Side-chain swaps in an antibody Fv against a helix-turn-helix DNA binding domain protein

The target, a helix-turn-helix DNA binding domain protein, is modelled with this sequence: MTIIDRMIANRQKRAATTAELDAELASLVYEAMTVHGITWHDIGRALKLSKQRVYQLRAAGDPNRQ

The starting Fv pairs a heavy chain (HC) with a light chain (LC): VH: QVQLQQSGPRLVRPSQTLSLTCAISGDSITSAGMAWSWIRQSPSRGLEWLGRTLFASPWINDYAVSVKSRITVNPDTSRNQFTLQLNSVTPEDTALYYCARADLGLLVFDIWGQGTLVTVSS VL: QSALTQPASVSGSPGQSITISCTGTSQNIGISNSVSWYQQHPDKAPKVLLYEVSKRASGVSSRFSGSKSGNTASLTISGLQAEDQADYHCSSYIDNGRFVFGGGTKLTVL

This is the structural model for those sequences.
Amino acid sequence: MTIIDRMIANRQKRAATTAELDAELASLVYEAMTVHGITWHDIGRALKLSKQRVYQLRAAGDPNRQ
Amino acid sequence: QVQLQQSGPRLVRPSQTLSLTCAISGDSITSAGMAWSWIRQSPSRGLEWLGRTLFASPWINDYAVSVKSRITVNPDTSRNQFTLQLNSVTPEDTALYYCARADLGLLVFDIWGQGTLVTVSS
Amino acid sequence: QSALTQPASVSGSPGQSITISCTGTSQNIGISNSVSWYQQHPDKAPKVLLYEVSKRASGVSSRFSGSKSGNTASLTISGLQAEDQADYHCSSYIDNGRFVFGGGTKLTVL
Repeated sequence: MTIIDRMIANRQKRAATTAELDAELASLVYEAMTVHGITWHDIGRALKLSKQRVYQLRAAGDPNRQ
Repeated sequence: QVQLQQSGPRLVRPSQTLSLTCAISGDSITSAGMAWSWIRQSPSRGLEWLGRTLFASPWINDYAVSVKSRITVNPDTSRNQFTLQLNSVTPEDTALYYCARADLGLLVFDIWGQGTLVTVSS
Repeated sequence: QSALTQPASVSGSPGQSITISCTGTSQNIGISNSVSWYQQHPDKAPKVLLYEVSKRASGVSSRFSGSKSGNTASLTISGLQAEDQADYHCSSYIDNGRFVFGGGTKLTVL
């Protein structure tokens, strides 16, 4: 394995880990809003996100998304 | 067309329980993104949010601090209605009582009942 | 005592513009993106005019506009009409399903 191959693997691991964390956040936002009665305002204030971004996360976290 | 129809007694004696009912038509009390609320209005305090119930598996209730020790809001899915119970009333509880639907996407009360003027006196 | 402070009354003549203020704290107005305004005619329930500070509810005339600066939200009514004579209430979403209201402002159109 070349040093260049090790650099490529590192970048791929970061991308995969970021994707996993993004999916987890989206799932948490969906649950917060649909199960716990938490509003987009509560989430936006806590995470410093816009209303639009909160609803994007909710949509991404919907287990029935297509 | 969503409508809220209120009913209940208009005169209540001090120390008794104020009970009001709000019947929902054109929407379901279990509708996602909606909260079912009680708001009262008096000349001295203006509009005052009292509490809510909402369906989010399970039912969630939230109450204003000022009345939290005395208030209960109960949903009734079989009748598609919700109630206000306010215990141990005093003349300070004399007000025009509204039920209202809160749209949790817009964070407004978009549908209101007709109002019930409740007088607390001997 | 209301959580939000509004003037008790304001007046204006037909065709003029008026502004109603709603002052609170950094917690209930300053950082809030969820300030709303309601119009209430005598013997009627409130009707939503504005939400999210400046957005008009469906069917509300563009004569109604809203803004916020610091801890004060403002409702501006331009081109006053006799039918605008009503009470006006501000409201803000706080957190965890809780709302607060102003004491209300009586608008008289002279």

The site on the target runs from helical Thr34, Val35 and His36 through a loop holding Gly37 and Thr39 to helical Trp40, His41, Asp42, Arg45, Lys51 and Tyr55. Antibody residues are marked HC or LC, unmarked residues are the target's, and numbering is sequential along each chain. Every structure and outcome here is computed, and none rests on a binding measurement. Each variant makes one swap in the parent sequence, meaning the best design so far.

1. HC L104F, in CDR-H3, scores below the parent sequence. HC Leu104 only grazes Trp40 and Tyr55, and with phenylalanine the model cannot place the antibody reliably. An aromatic ring might seem suited to such neighbours, but it may be too broad and rigid for the space. Leucine stays.

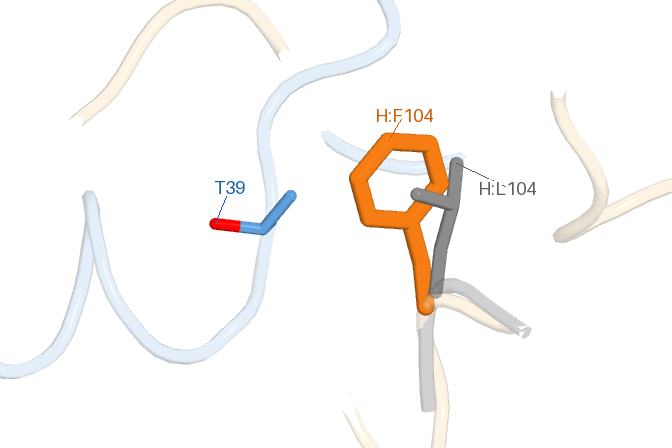
HC L104F laid onto the parent's pose near Thr39, with the old side chain gray, the new one orange and the target blue. Only one of the repeated predictions is pictured each time, with dashes for its possible hydrogen bonds; the text counts only contacts that most of the models share.

2. With LC Y93I, in CDR-L3, predicted affinity decreases. LC Tyr93 hydrogen bonds to Thr39 and Asp42 while resting against both and against His41. Isoleucine has neither the hydroxyl nor the flat ring, which probably explains why the variant finds no dependable pose.

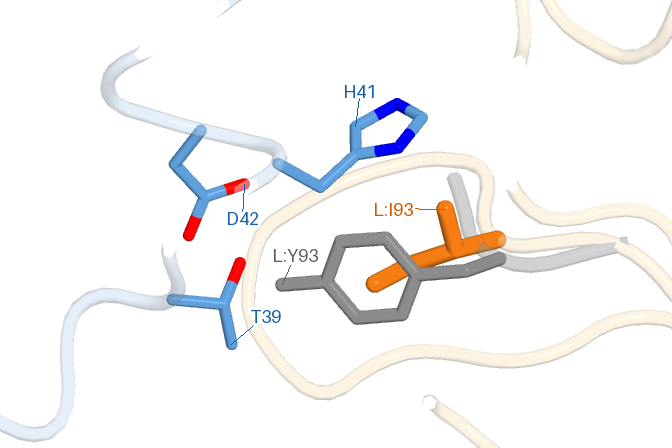
LC Y93I laid onto the parent's pose beside Thr39, His41 and Asp42.

3. LC Y93Q is also less likely to bind, by the model. Glutamine can form hydrogen bonds, yet the pose is again uncertain. Polarity alone seems insufficient: tyrosine's ring presumably covers the surface while holding its hydroxyl toward Thr39 and Asp42. LC Tyr93 is retained.

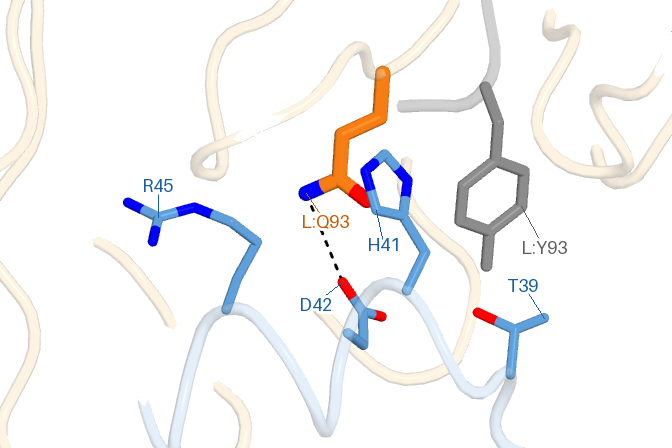
LC Y93Q with target residues Thr39, His41, Asp42 and Arg45.

4. LC I31D, in CDR-L1, scores above the parent sequence. Isoleucine lies against Arg45, whereas aspartate only brushes it, and the backbone of LC Gln27 gains a hydrogen bond to that arginine. Although the charges are complementary, no salt bridge appears, so the benefit may come from how the loop settles. The swap is carried forward.

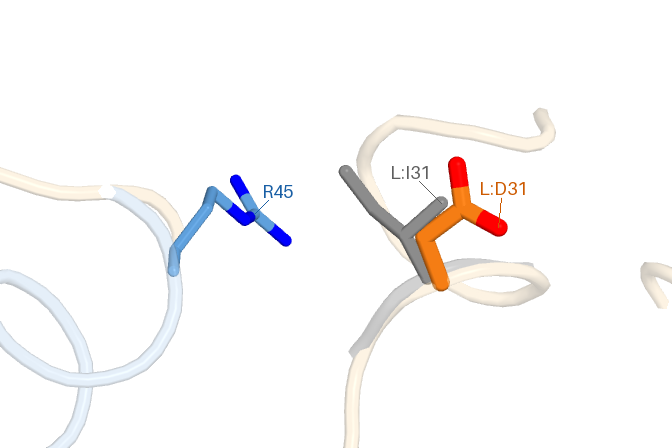
LC I31D beside the target's Arg45.

5. HC P58Y, in CDR-H2, increases predicted affinity. Proline has no lasting contact with the target, while tyrosine hydrogen bonds to His36. Next door, HC Ser57 now nestles against Val35 and hydrogen bonds to its backbone, including a main-chain to main-chain link. Removing proline's constraint may let the loop approach the helix, adding to what tyrosine itself supplies. HC Tyr58 joins the parent sequence.

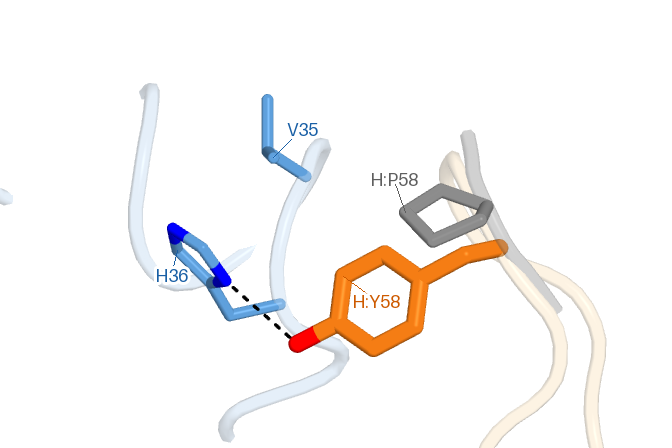
HC P58Y with Val35 and His36 of the target.

6. LC E52G, in CDR-L2, scores far below the parent sequence. LC Glu52 forms a salt bridge with Lys51 and lies against both that lysine and Trp40. Glycine removes the charge and the packing surface together, and no trustworthy pose remains. Either loss could matter, as could a floppier backbone.

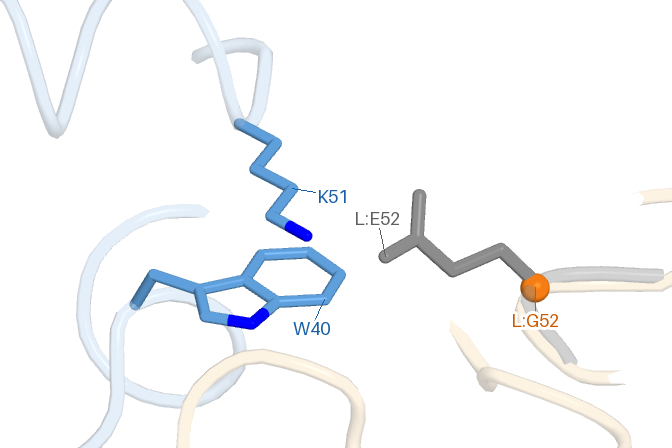
LC E52G laid onto the parent's pose, with Trp40 and Lys51.

7. Predicted affinity decreases sharply with LC S34L, in CDR-L1. LC Ser34 hydrogen bonds to His41 in the starting design, but in the current parent it only skims Trp40 and His41. Leucine leaves the complex poorly defined, perhaps because there is no room for it beside those rings. A light contact need not mean spare space.

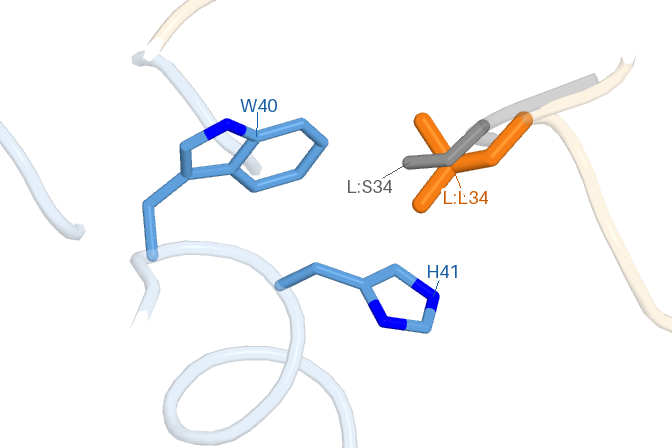
LC S34L next to Trp40 and His41.

8. LC D95Y, in CDR-L3, makes the antibody less likely to bind, by the model. Both side chains make only glancing contact with Asp42, and the variant even gains a backbone hydrogen bond from LC Asn33 to His41. The contacts do not explain the decline, and aspartate stays.

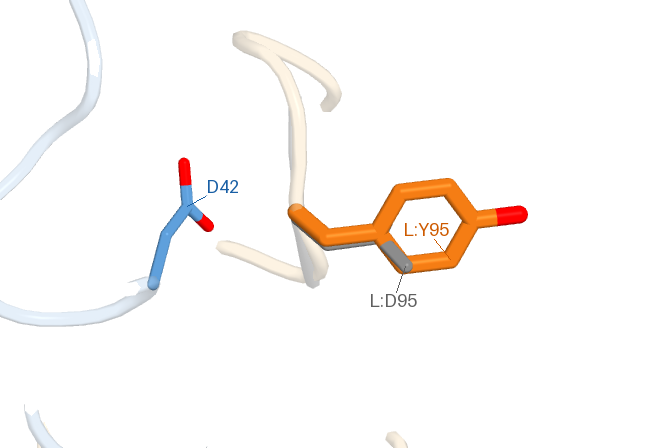
LC D95Y near the target's Asp42.

9. HC I60Y, in CDR-H2, scores far below the parent sequence. HC Ile60 presses against His36, while the tyrosine variant cannot be placed with confidence. The compact aliphatic side chain appears to fit where a long aromatic one would crowd the histidine.

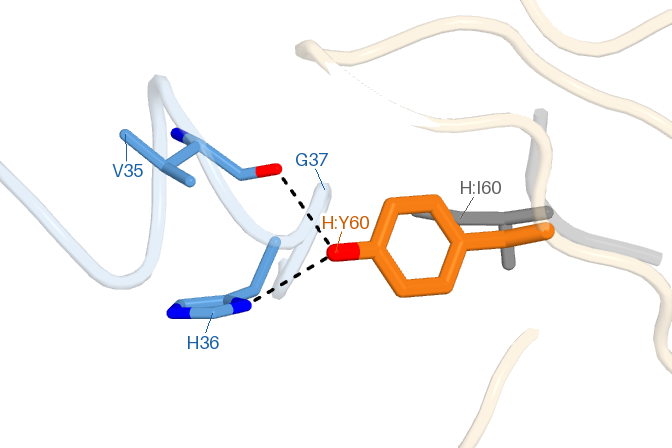
HC I60Y with Val35, His36 and Gly37.

10. By the model, LC S34D is much less likely to bind. Serine's faint contact with Trp40 and His41 gives way to an unreliable pose. Since both a hydrophobic and an acidic replacement fare badly, size is the simplest shared explanation, though burying a charge could add to the cost. LC Ser34 remains.

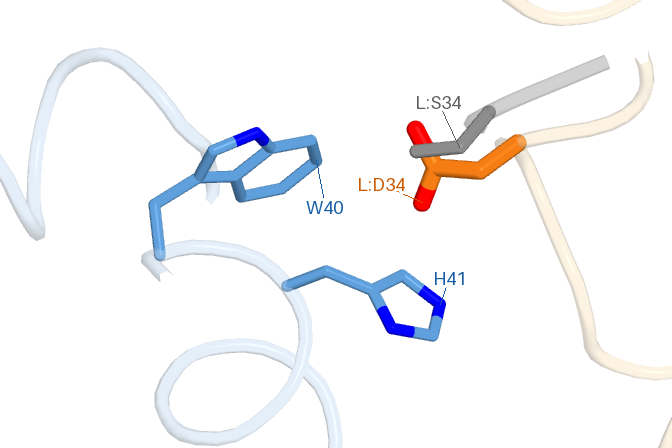
LC S34D alongside Trp40 and His41.

11. With HC G105E, in CDR-H3, predicted affinity increases. Glycine hydrogen bonds through its backbone to Trp40 and Lys51. Glutamate preserves those bonds and also lays its side chain against Tyr55. No salt bridge to Lys51 appears, so the added packing is the more direct explanation. HC Glu105 enters the parent sequence.

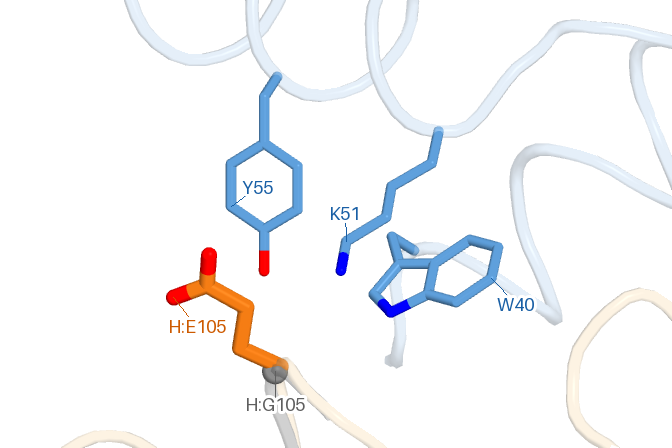
HC G105E among Trp40, Lys51 and Tyr55.

12. LC D31E scores about level with the parent sequence. Aspartate's slight touch on Arg45 disappears, the longer glutamate finds no stable partner, and LC Glu52 stops leaning on Trp40. These particular contacts therefore seem to contribute little. LC Asp31 is kept.

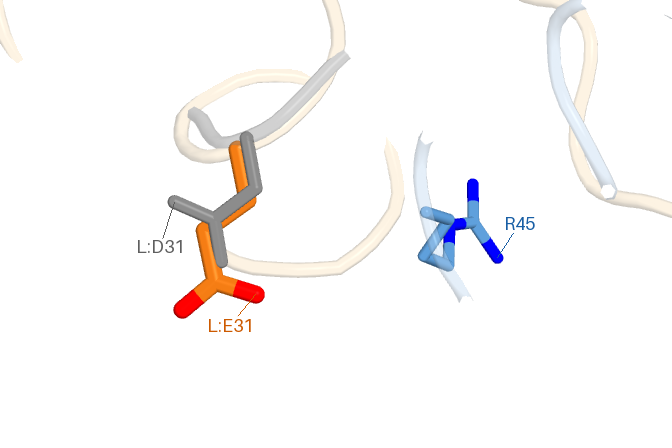
LC D31E shown with Arg45.

13. HC L107I, in CDR-H3, leaves predicted affinity essentially unchanged. Leucine sits against Thr39, Trp40 and His41, whereas isoleucine reaches only Trp40 and His41. LC Tyr93 also loses its packing against Thr39, but HC Leu104 now meets that threonine, which may compensate. The parent keeps HC Leu107.

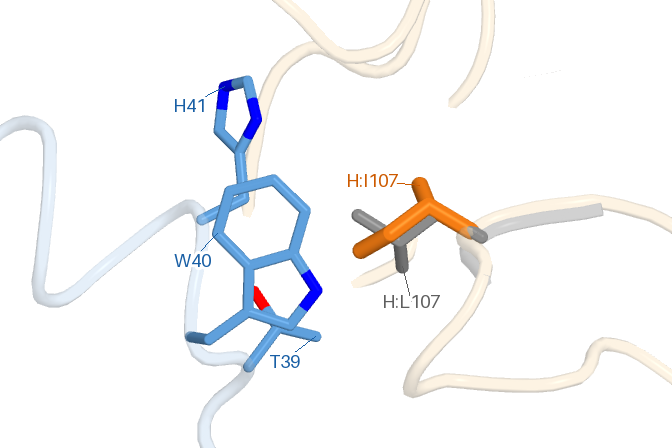
HC L107I with Thr39, Trp40 and His41.

14. HC A56I, in CDR-H2, brings a large decrease in predicted affinity. Alanine's methyl group fits against Val35, and with isoleucine the model settles on no clear pose. The branched side chain probably pushes the loop away from the helix, which could also disturb the hydrogen bonds of HC Ser57 and HC Tyr58. Alanine stays.

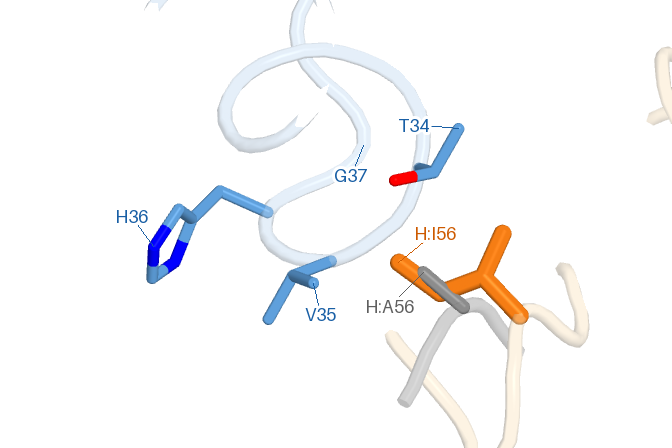
HC A56I beside Thr34, Val35, His36 and Gly37.

15. LC D31Y is about as likely to bind as the parent sequence, by the model, and is not adopted. Tyrosine, like aspartate, just brushes Arg45. With aspartate, glutamate and uncharged tyrosine performing alike, negative charge is unlikely to explain the gain in variant 4. Removing the hydrophobic, beta-branched isoleucine is a more consistent explanation.

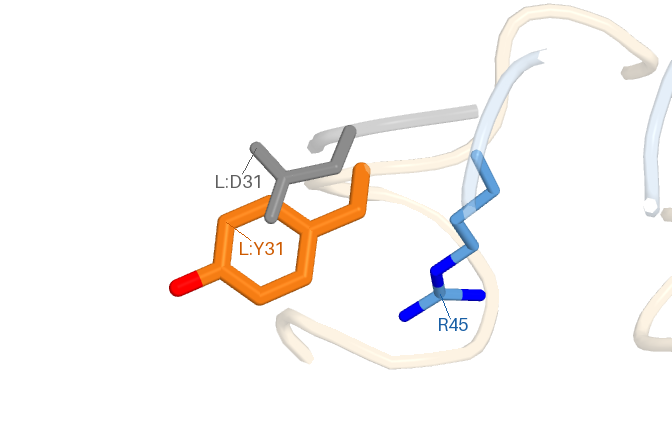
LC D31Y next to Arg45.

The best design overall carries LC I31D, HC P58Y and HC G105E: VH: QVQLQQSGPRLVRPSQTLSLTCAISGDSITSAGMAWSWIRQSPSRGLEWLGRTLFASYWINDYAVSVKSRITVNPDTSRNQFTLQLNSVTPEDTALYYCARADLELLVFDIWGQGTLVTVSS VL: QSALTQPASVSGSPGQSITISCTGTSQNIGDSNSVSWYQQHPDKAPKVLLYEVSKRASGVSSRFSGSKSGNTASLTISGLQAEDQADYHCSSYIDNGRFVFGGGTKLTVL

It scores far above the starting design, and its interface is predicted with moderate confidence.

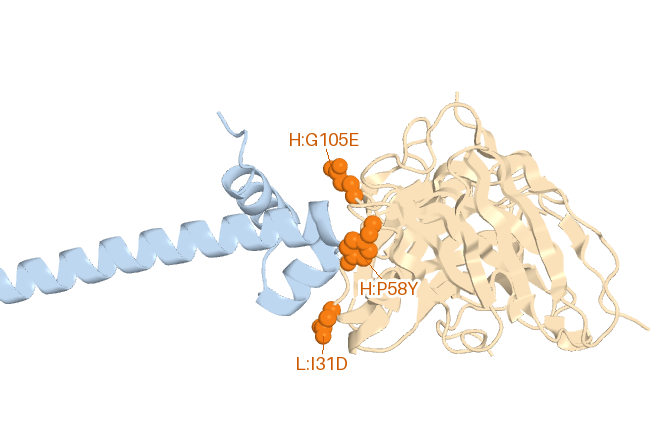
The whole final complex, with the target pale blue, the antibody pale orange and the side chains changed by LC I31D, HC P58Y and HC G105E as orange spheres.

At Val35 and His36, the predictions favor a close-fitting CDR-H2: small HC Ala56, hydrogen-bonding HC Ser57 and HC Tyr58, and aliphatic HC Ile60. Across Thr39 to Asp42, they favor the ring and hydroxyl of LC Tyr93, leucine or isoleucine at HC 107, and a backbone hydrogen bond from LC Asn96. Lys51 is best met by acidic LC Glu52, while HC Glu105 offers its backbone to Trp40 and Lys51 and has the length to reach Tyr55. Near Arg45, which the backbone of LC Gln27 engages, aspartate, glutamate and tyrosine serve about equally at LC 31, where isoleucine is less suitable.

The largest predicted penalties come from enlarging HC Ala56, HC Ile60 or LC Ser34, and from stripping away the side chain of LC Glu52. The predictions also argue against isoleucine or glutamine at LC 93, phenylalanine at HC 104 and tyrosine at LC 95. They favor extra bulk where it adds a contact while leaving the existing ones intact, as at HC 58 and HC 105.